Q: A tyrosine sits beside a histidine on a helix of our target, a bacterial DUF2384 domain-containing protein.

The target sequence is MSAAVQRTLADLRDKGRLHSEDIADILSVAPAMVARWMRGEVAPDLGTRTAIGQLHYIVERLAATRTPQEVASWLHDAHPDFKGSGAMDLIRRGRITDVLAAVERLSPERSA

The starting design, an 84-residue minibinder, is MRIVYIKDKGEKVHLRIEVPGAALNAHLIALFLAEDGLKVTIGKGIKDKPNINFLDVKAKKEEVKRLLKEYSRLTGIPIKIIEQ

In silico complex, binder last:
């Protein structure tokens, strides 16, 4: 039941350097709960899976032309399009839709 | 409202799902189907159909229709399925 979630969480870690604590912070859950999802011990509800899927989409779009370190930098570093905030800061504040919009503006080729 | 097209690729268990609109929509549907054990591949876009996203699914048409209706119910996103 949770195999797709496990692969998704592994991709977030491997392609975006998003570990249990980062994901837990974004989702407002205990890091231990994220670890249980990663081990397949319990499945998150649909709303949580949707948020995980949105994060996964962001990471996949970035990773198409970026190394894991570059993806992590994109997610954490200050960005002019976000008025000096980082994408992770916006996501923590419930503004993942602004980050999704920015990712949709990226060309099929890498852009800054 | 999200309109989804299901095309039978001639083997009754090989389907192409066309998801118009933002690629995120197809991405989330693919993950939902995969969580239920279906083998789903996200196809790359076609340049003469830039607003269409493709999912290739190995499943019976009725199983996919049931899951898409469940996704619609659980998310509150209306989905109209058009079989081709």
């Amino acid at each position: 039941m949770s195999a797709a979630v496990q692969r998704t969480l592994a991709d977030l870690r491997d392609k975006g350097r998003l570990h249990s604590e980062d994901i837990a912070d974004i989702l407002s859950v205990a890091p231990a709960m994220v670890a249980r999802w990663m081990r397949g011990e319990v499945a998150p509800d649909l709303g949580t899976r949707t948020a995980i899927g949105q994060l996964h989409y962001i990471v996949e779009r970035l990773a198409a032309t970026r190394t894991p370190q570059e993806v992590a930098s994109w997610l954490h570093d200050a960005h002019p399009d976000f008025k000096g905030s980082g994408a992770m800061d916006l996501i923590r504040r419930g503004r993942i839709t602004d980050v999704l919009a920015a990712v949709e503006r990226l060309s099929p080729e890498r852009s800054a | 409202m999200r309109i989804v097209y299901i095309k039978d690729k001639g083997e009754k268990v090989h389907l192409r799902i066309e998801v118009p609109g933002a690629a995120l929509n197809a991405h989330l549907i693919a993950l939902f189907l995969a969580e239920d054990g279906l083998k789903v591949t996200i196809g790359k876009g076609i340049k003469d159909k830039p607003n269409i996203n493709f999912l290739d699914v190995k499943a019976k048409k009725e199983e996919v229709k049931r899951l898409l209706k469940e996704y619609s119910r659980l998310t509150g996103i209306p989905i109209k399925i058009i079989e081709q």

How do the two meet?

A: Mostly through the binder's first helix, which runs from the target's Y57 and H56 past G53 and Q54 to S2 and V5. The binder's second helix reaches the target's L46. Every structure and every gain, loss or tie described here is a computed estimate, not a measurement. Each variant carries replacements in the binder and is compared with the template, the best design so far.

Q: What does E35K do?

A: It is predicted to be very harmful. In the binder's first helix, E35 rests against the target's S2 and hydrogen-bonds to the backbone of V5. With lysine, no reliable binding arrangement emerges. The target's R49 is nearby, so a positive charge is probably unwelcome.

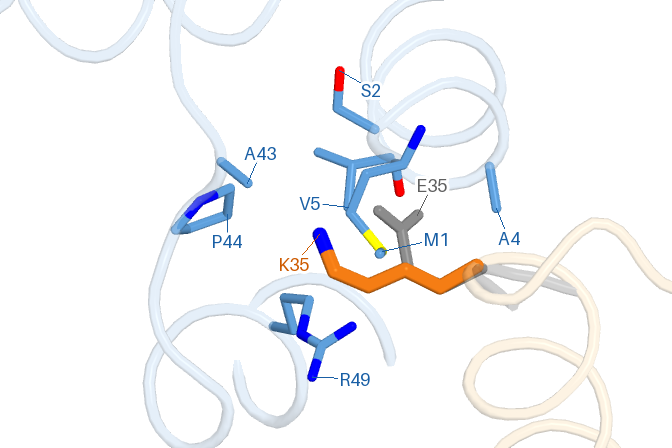
E35K overlaid on the template's pose near the target's S2, V5 and R49, with the old side chain gray, the new one orange and target residues blue. Dashes in these pictures mark polar contacts in a single prediction; the text counts only contacts that most of the models share.

Q: And H27S, on the same helix?

A: This variant is predicted to bind far worse. H27 hydrogen-bonds to the target's H56 and lies against both H56 and Y57, whereas the serine version has no dependable pose. Serine can hydrogen-bond, but it likely lacks the ring's reach and surface.

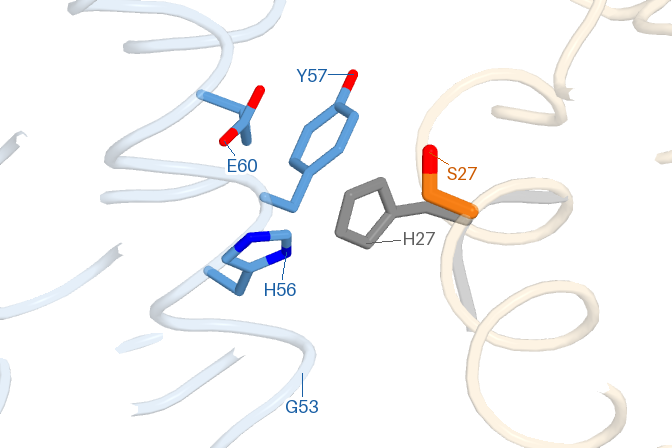
H27S overlaid on the template's pose, with the target's H56 and Y57.

Q: What about A23S together with H27D?

A: The pair is predicted to be harmful, and the binder sits differently. Both positions lose the target's Y57: S23 only grazes the target's A4, and D27 gives up H56 to lie against M1. Losing the histidine is a plausible cause, though the serine may contribute.

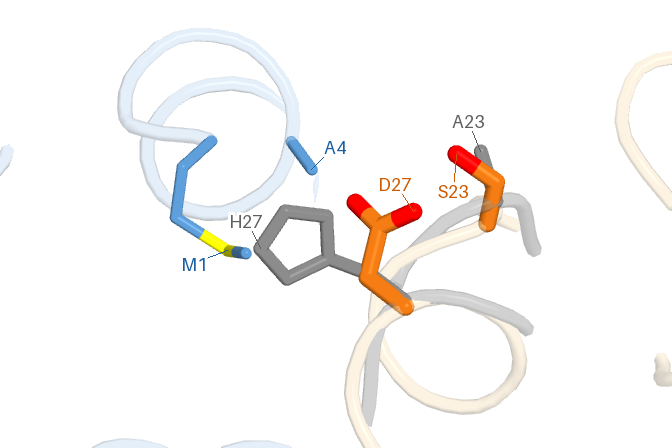
H27D and A23S near the target's M1 and A4, with the old binder overlaid on the new pose.

Q: How does L24M with E35W fare?

A: It is predicted to bind worse. M24 keeps the leucine's contacts with the target's Y57 and L100 but drops Q54. W35 spreads over the target's A4, V5, T8, R49 and I52, hydrogen-bonding to T8 and the backbone of A4. Meanwhile, the binder's H27 stops packing against H56. The broader contact may come at a cost farther along the helix, but neither replacement can be singled out.

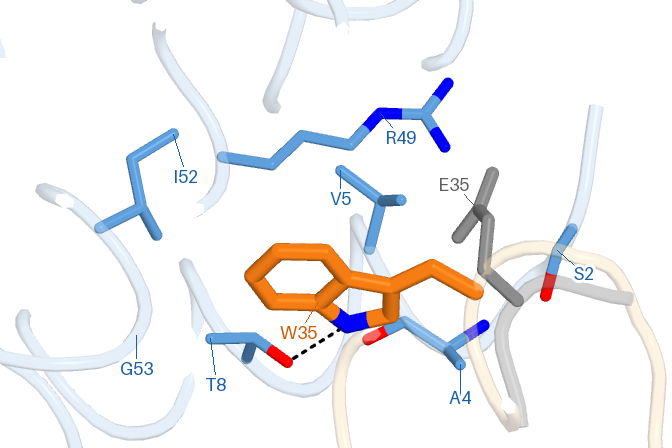
E35W among the target's A4, V5, T8, R49 and I52.

Q: What happens with A22R and E35D?

A: Together they are predicted to be harmless, with no real gain, so the template stays. A22 has no lasting target contact, while R22 forms a salt bridge with the target's E104. D35 trades the glutamate's contacts at S2 and V5 for a salt bridge with the target's R49. Both charge pairings make chemical sense, although a gain from one replacement could be masking a loss from the other.

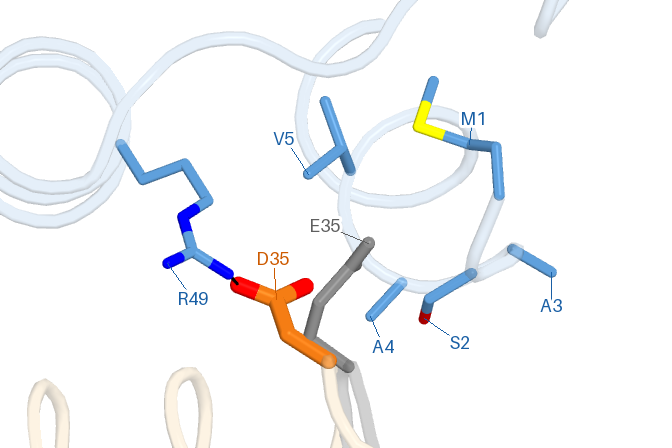
E35D with the target's S2, V5 and R49.

Q: Suppose the side chain goes altogether, in E35G?

A: That is predicted to be severely harmful, and the complex cannot be modelled with confidence. Glycine has nothing to replace the glutamate's hold on the target's S2 and V5, and it may also loosen the binder's helix.

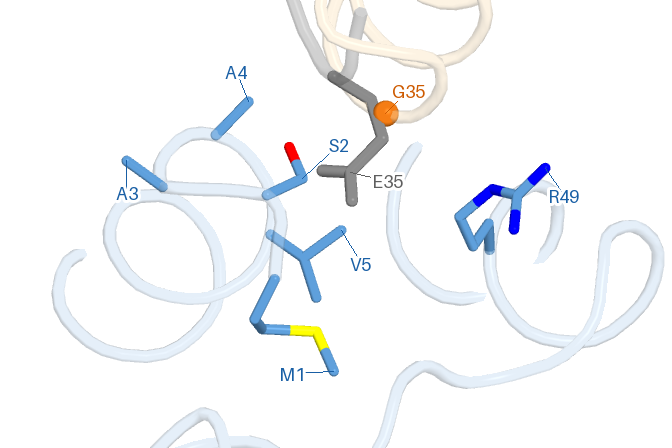
E35G near the target's S2, V5 and R49.

Q: What does L74V do in the second helix?

A: It is predicted to be harmful. Both leucine and valine touch the target's L46, so the contacts alone don't explain the loss. Valine is shorter and branches close to the backbone, which may suit this hydrophobic contact or the helix less well.

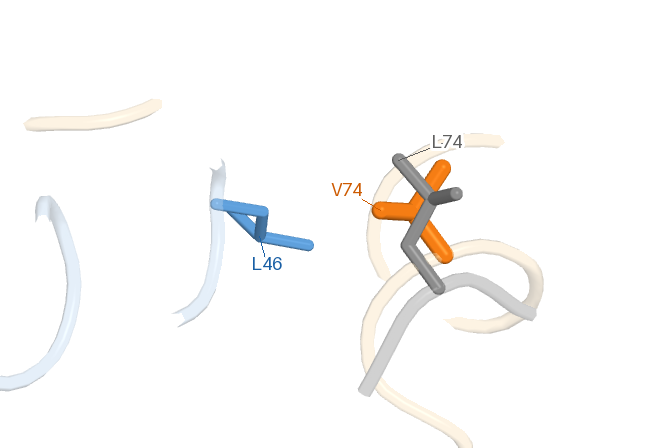
L74V beside the target's L46.

Q: And L31M combined with E35D?

A: The combination is predicted to bind worse. In the first helix, L31 only brushes the target's A4, T8, G53 and H56, while M31 settles against T8 and G53. D35 again swaps S2 and V5 for a salt bridge with the target's R49. The closer packing brings no net benefit, but without E35D alone for comparison, the blame is uncertain.

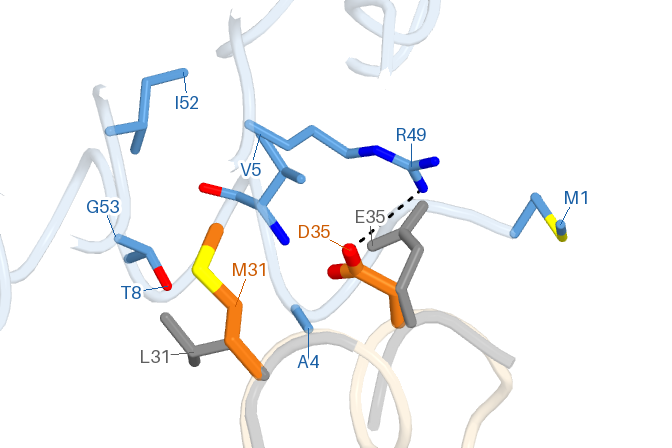
E35D and L31M with the target's V5, T8, R49 and G53.

Q: How about H27L?

A: Leucine here is predicted to be very harmful, leaving no trustworthy pose. It offers bulk but can neither hydrogen-bond to the target's H56 nor present a flat ring to Y57. Taken with the serine and aspartate variants, this suggests that the site favors histidine's combination of shape and polarity.

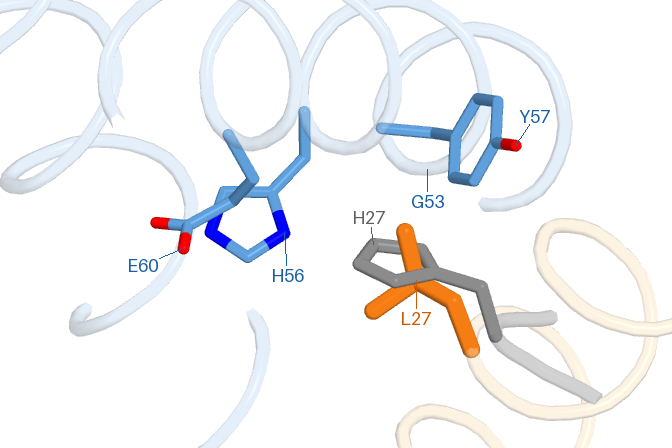
H27L overlaid on the template's pose, next to the target's H56 and Y57.

Q: What comes of A23E with L74I?

A: This variant is predicted to bind worse. E23 keeps the alanine's contact with the target's Y57 and adds packing and a salt bridge with R61, but it also approaches the target's negatively charged E104. I74 still touches the target's L46. Repulsion might offset the salt bridge, or isoleucine might share valine's drawback.

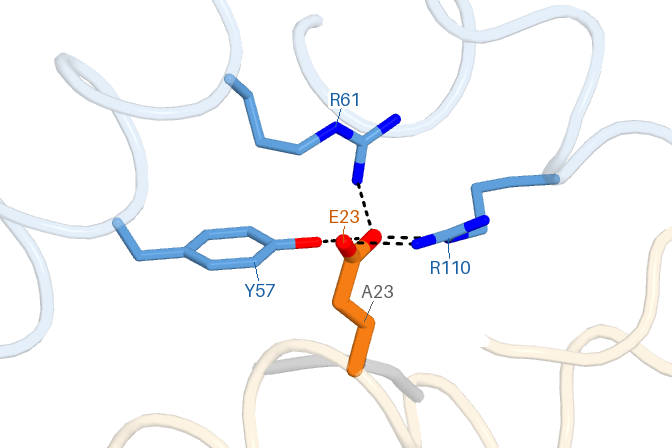
A23E with the target's Y57, R61 and R110.

Q: What does V19A do, in the loop before the first helix?

A: It is predicted to be helpful, and this variant becomes the template. Neither valine nor alanine makes steady contact with the target, and the binder's L24 actually loses its contact with the target's Q54. The contacts don't account for the gain; perhaps the smaller residue lets the loop and helix settle differently.

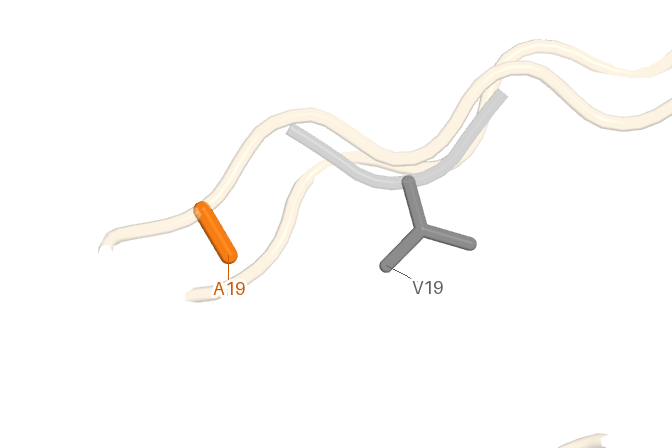
V19A, with the old binder overlaid on the new pose and no target residue close enough to draw.

Q: And adding R2I and D36E?

A: The result is predicted to bind better, so both replacements join V19A in the template. Position 2, in the binder's first strand, and position 36, in its first helix, have no steady target contact before or after. Elsewhere, L31 now packs against the target's A4, and F32 leaves the target's L46. Isoleucine suits strands and glutamate suits helices better than aspartate does, so a steadier fold is one possible reason. Their separate effects are unknown.

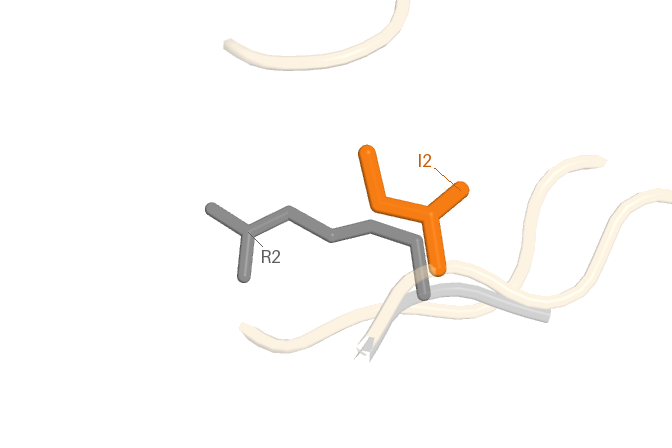
R2I, with no target residue near enough to be shown.

Q: What is the effect of L28K?

A: It is predicted to be highly harmful. L28, in the first helix, lies against the target's G53 and Q54, and with lysine the binder finds no convincing placement. Glycine leaves a shallow surface on the target's helix, probably better covered by a compact hydrophobic group than by a long, charged one.

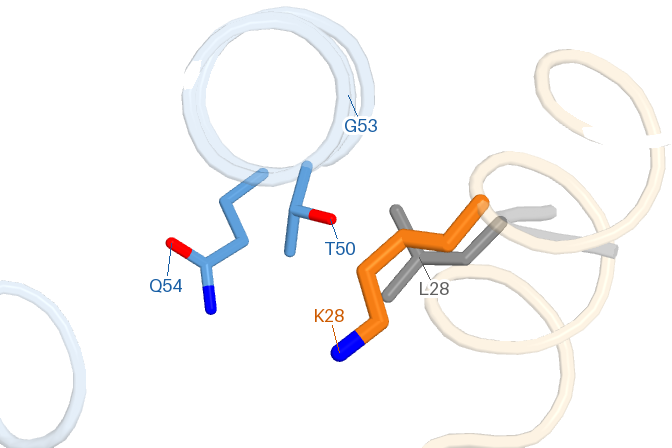
L28K with the target's T50, G53 and Q54.

Q: What about A23V and L74V together?

A: They are predicted to bind far worse than the template. V23 hardly reaches the target's Y57, which alanine packs against, while V74 stays on the target's L46. The binder's F32 regains L46 and its E36 forms a salt bridge with the target's R49, without rescuing the variant. L74V alone is predicted to be harmful on the earlier template, so A23V may add to that cost.

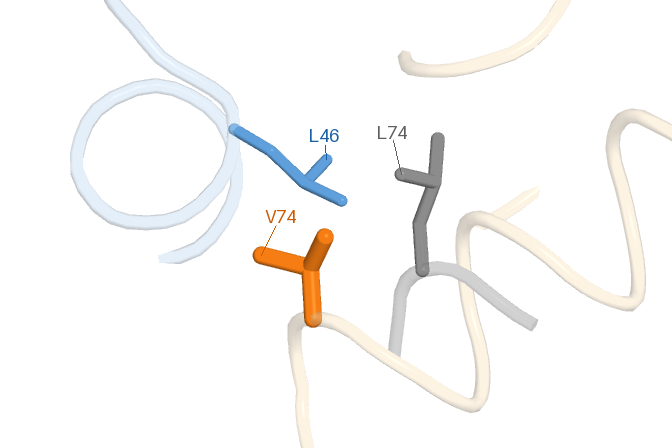
L74V and the target's L46.

Q: And L28F?

A: Phenylalanine is predicted to be very harmful, with no reliable pose to replace the leucine's fit against the target's G53 and Q54. Hydrophobicity alone seems insufficient here, and the rigid ring may be too large for the space between the helices.

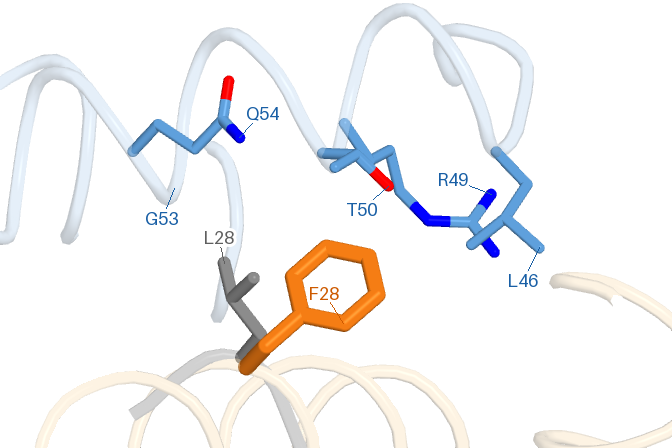
L28F overlaid on the template's pose, near the target's T50, G53 and Q54.

Q: How does E35K with L74A turn out?

A: It is predicted to bind much worse, and its placement is uncertain. In this template, E35 hydrogen-bonds to the target's S2 and the backbone of V5, and packs against S2, V5 and R49. Lysine reverses the charge there, while alanine trims the side chain that meets the target's L46. E35K alone carries a large predicted penalty on the starting design, so it could explain the whole result.

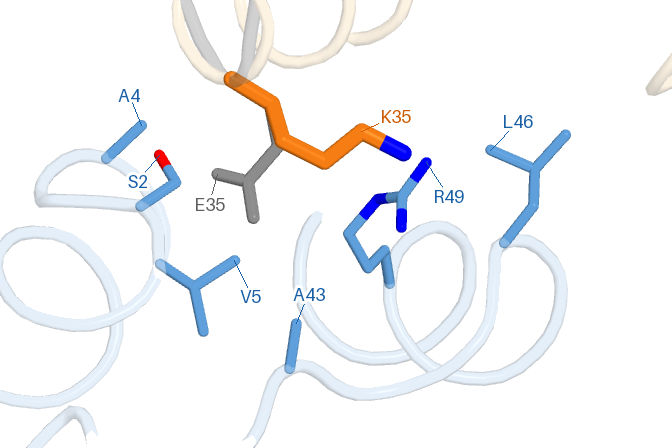
E35K overlaid on the template's pose, with the target's S2, V5 and R49.

Q: What about E35D paired with L74Y?

A: This pairing is predicted to be harmful. D35 keeps a hydrogen bond to the target's S2 and forms a salt bridge with R49, but loses V5. Y74 remains against the target's L46, and the binder's L31 shifts from the target's A4 to G53. Either the shorter acid or the bulkier ring could be responsible.

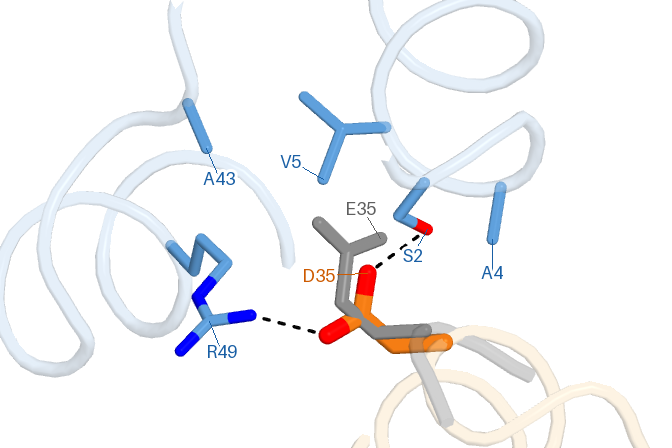
E35D near the target's S2, V5 and R49.

Q: And E35S?

A: It is predicted to bind worse. S35 touches and hydrogen-bonds to the target's R49, and the binder's L31 also comes against R49, but the glutamate's links to S2 and V5 are gone. A small polar group seems to replace only part of what the longer, charged one supplies.

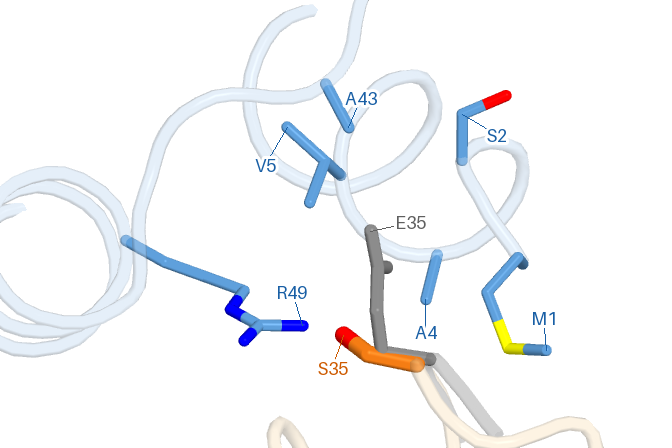
E35S with the target's S2, V5 and R49.

Q: Which design comes out best overall?

A: The one carrying R2I, V19A and D36E. It is predicted to bind far better than the starting design, and its interface is modelled with confidence.

Its sequence is MIIVYIKDKGEKVHLRIEAPGAALNAHLIALFLAEEGLKVTIGKGIKDKPNINFLDVKAKKEEVKRLLKEYSRLTGIPIKIIEQ

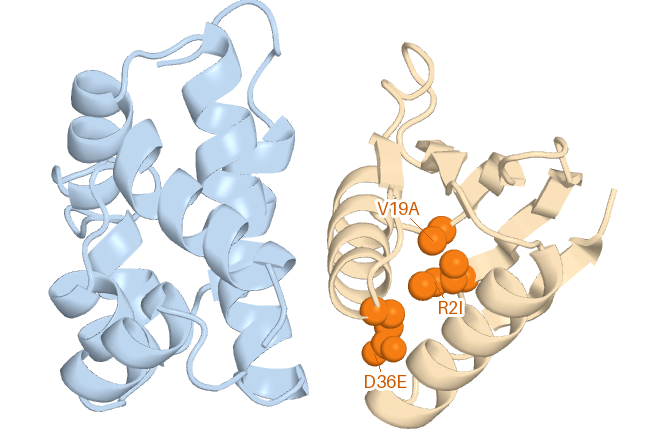
The final complex, with the target pale blue, the binder pale orange and side chains that differ from the start as orange spheres.

Q: So what does this target want from a binder?

A: The predictions favor keeping the contact residues and seeking gains around them, since none of the retained replacements steadily touches the target.

Three binder positions stand out. Position 27 favors histidine, which packs against the target's H56 and Y57 and hydrogen-bonds to H56. Position 28 favors leucine over the target's G53 and Q54. Position 35 favors glutamate, reaching the target's S2 and V5 backbone beside R49; aspartate breaks even only alongside A22R.

Supporting these are the binder's L74 against the target's L46, a small A23 against Y57, L24 against Y57 and L100, and L31 against A4. The evidence for the last three is weaker, because they change only in combination with other positions.

The predictions disfavor lysine, glycine or serine at 35, serine or leucine at 27, lysine or phenylalanine at 28, and valine at 74. They also caution against adding contacts for their own sake: no variant with a new salt bridge improves on its template.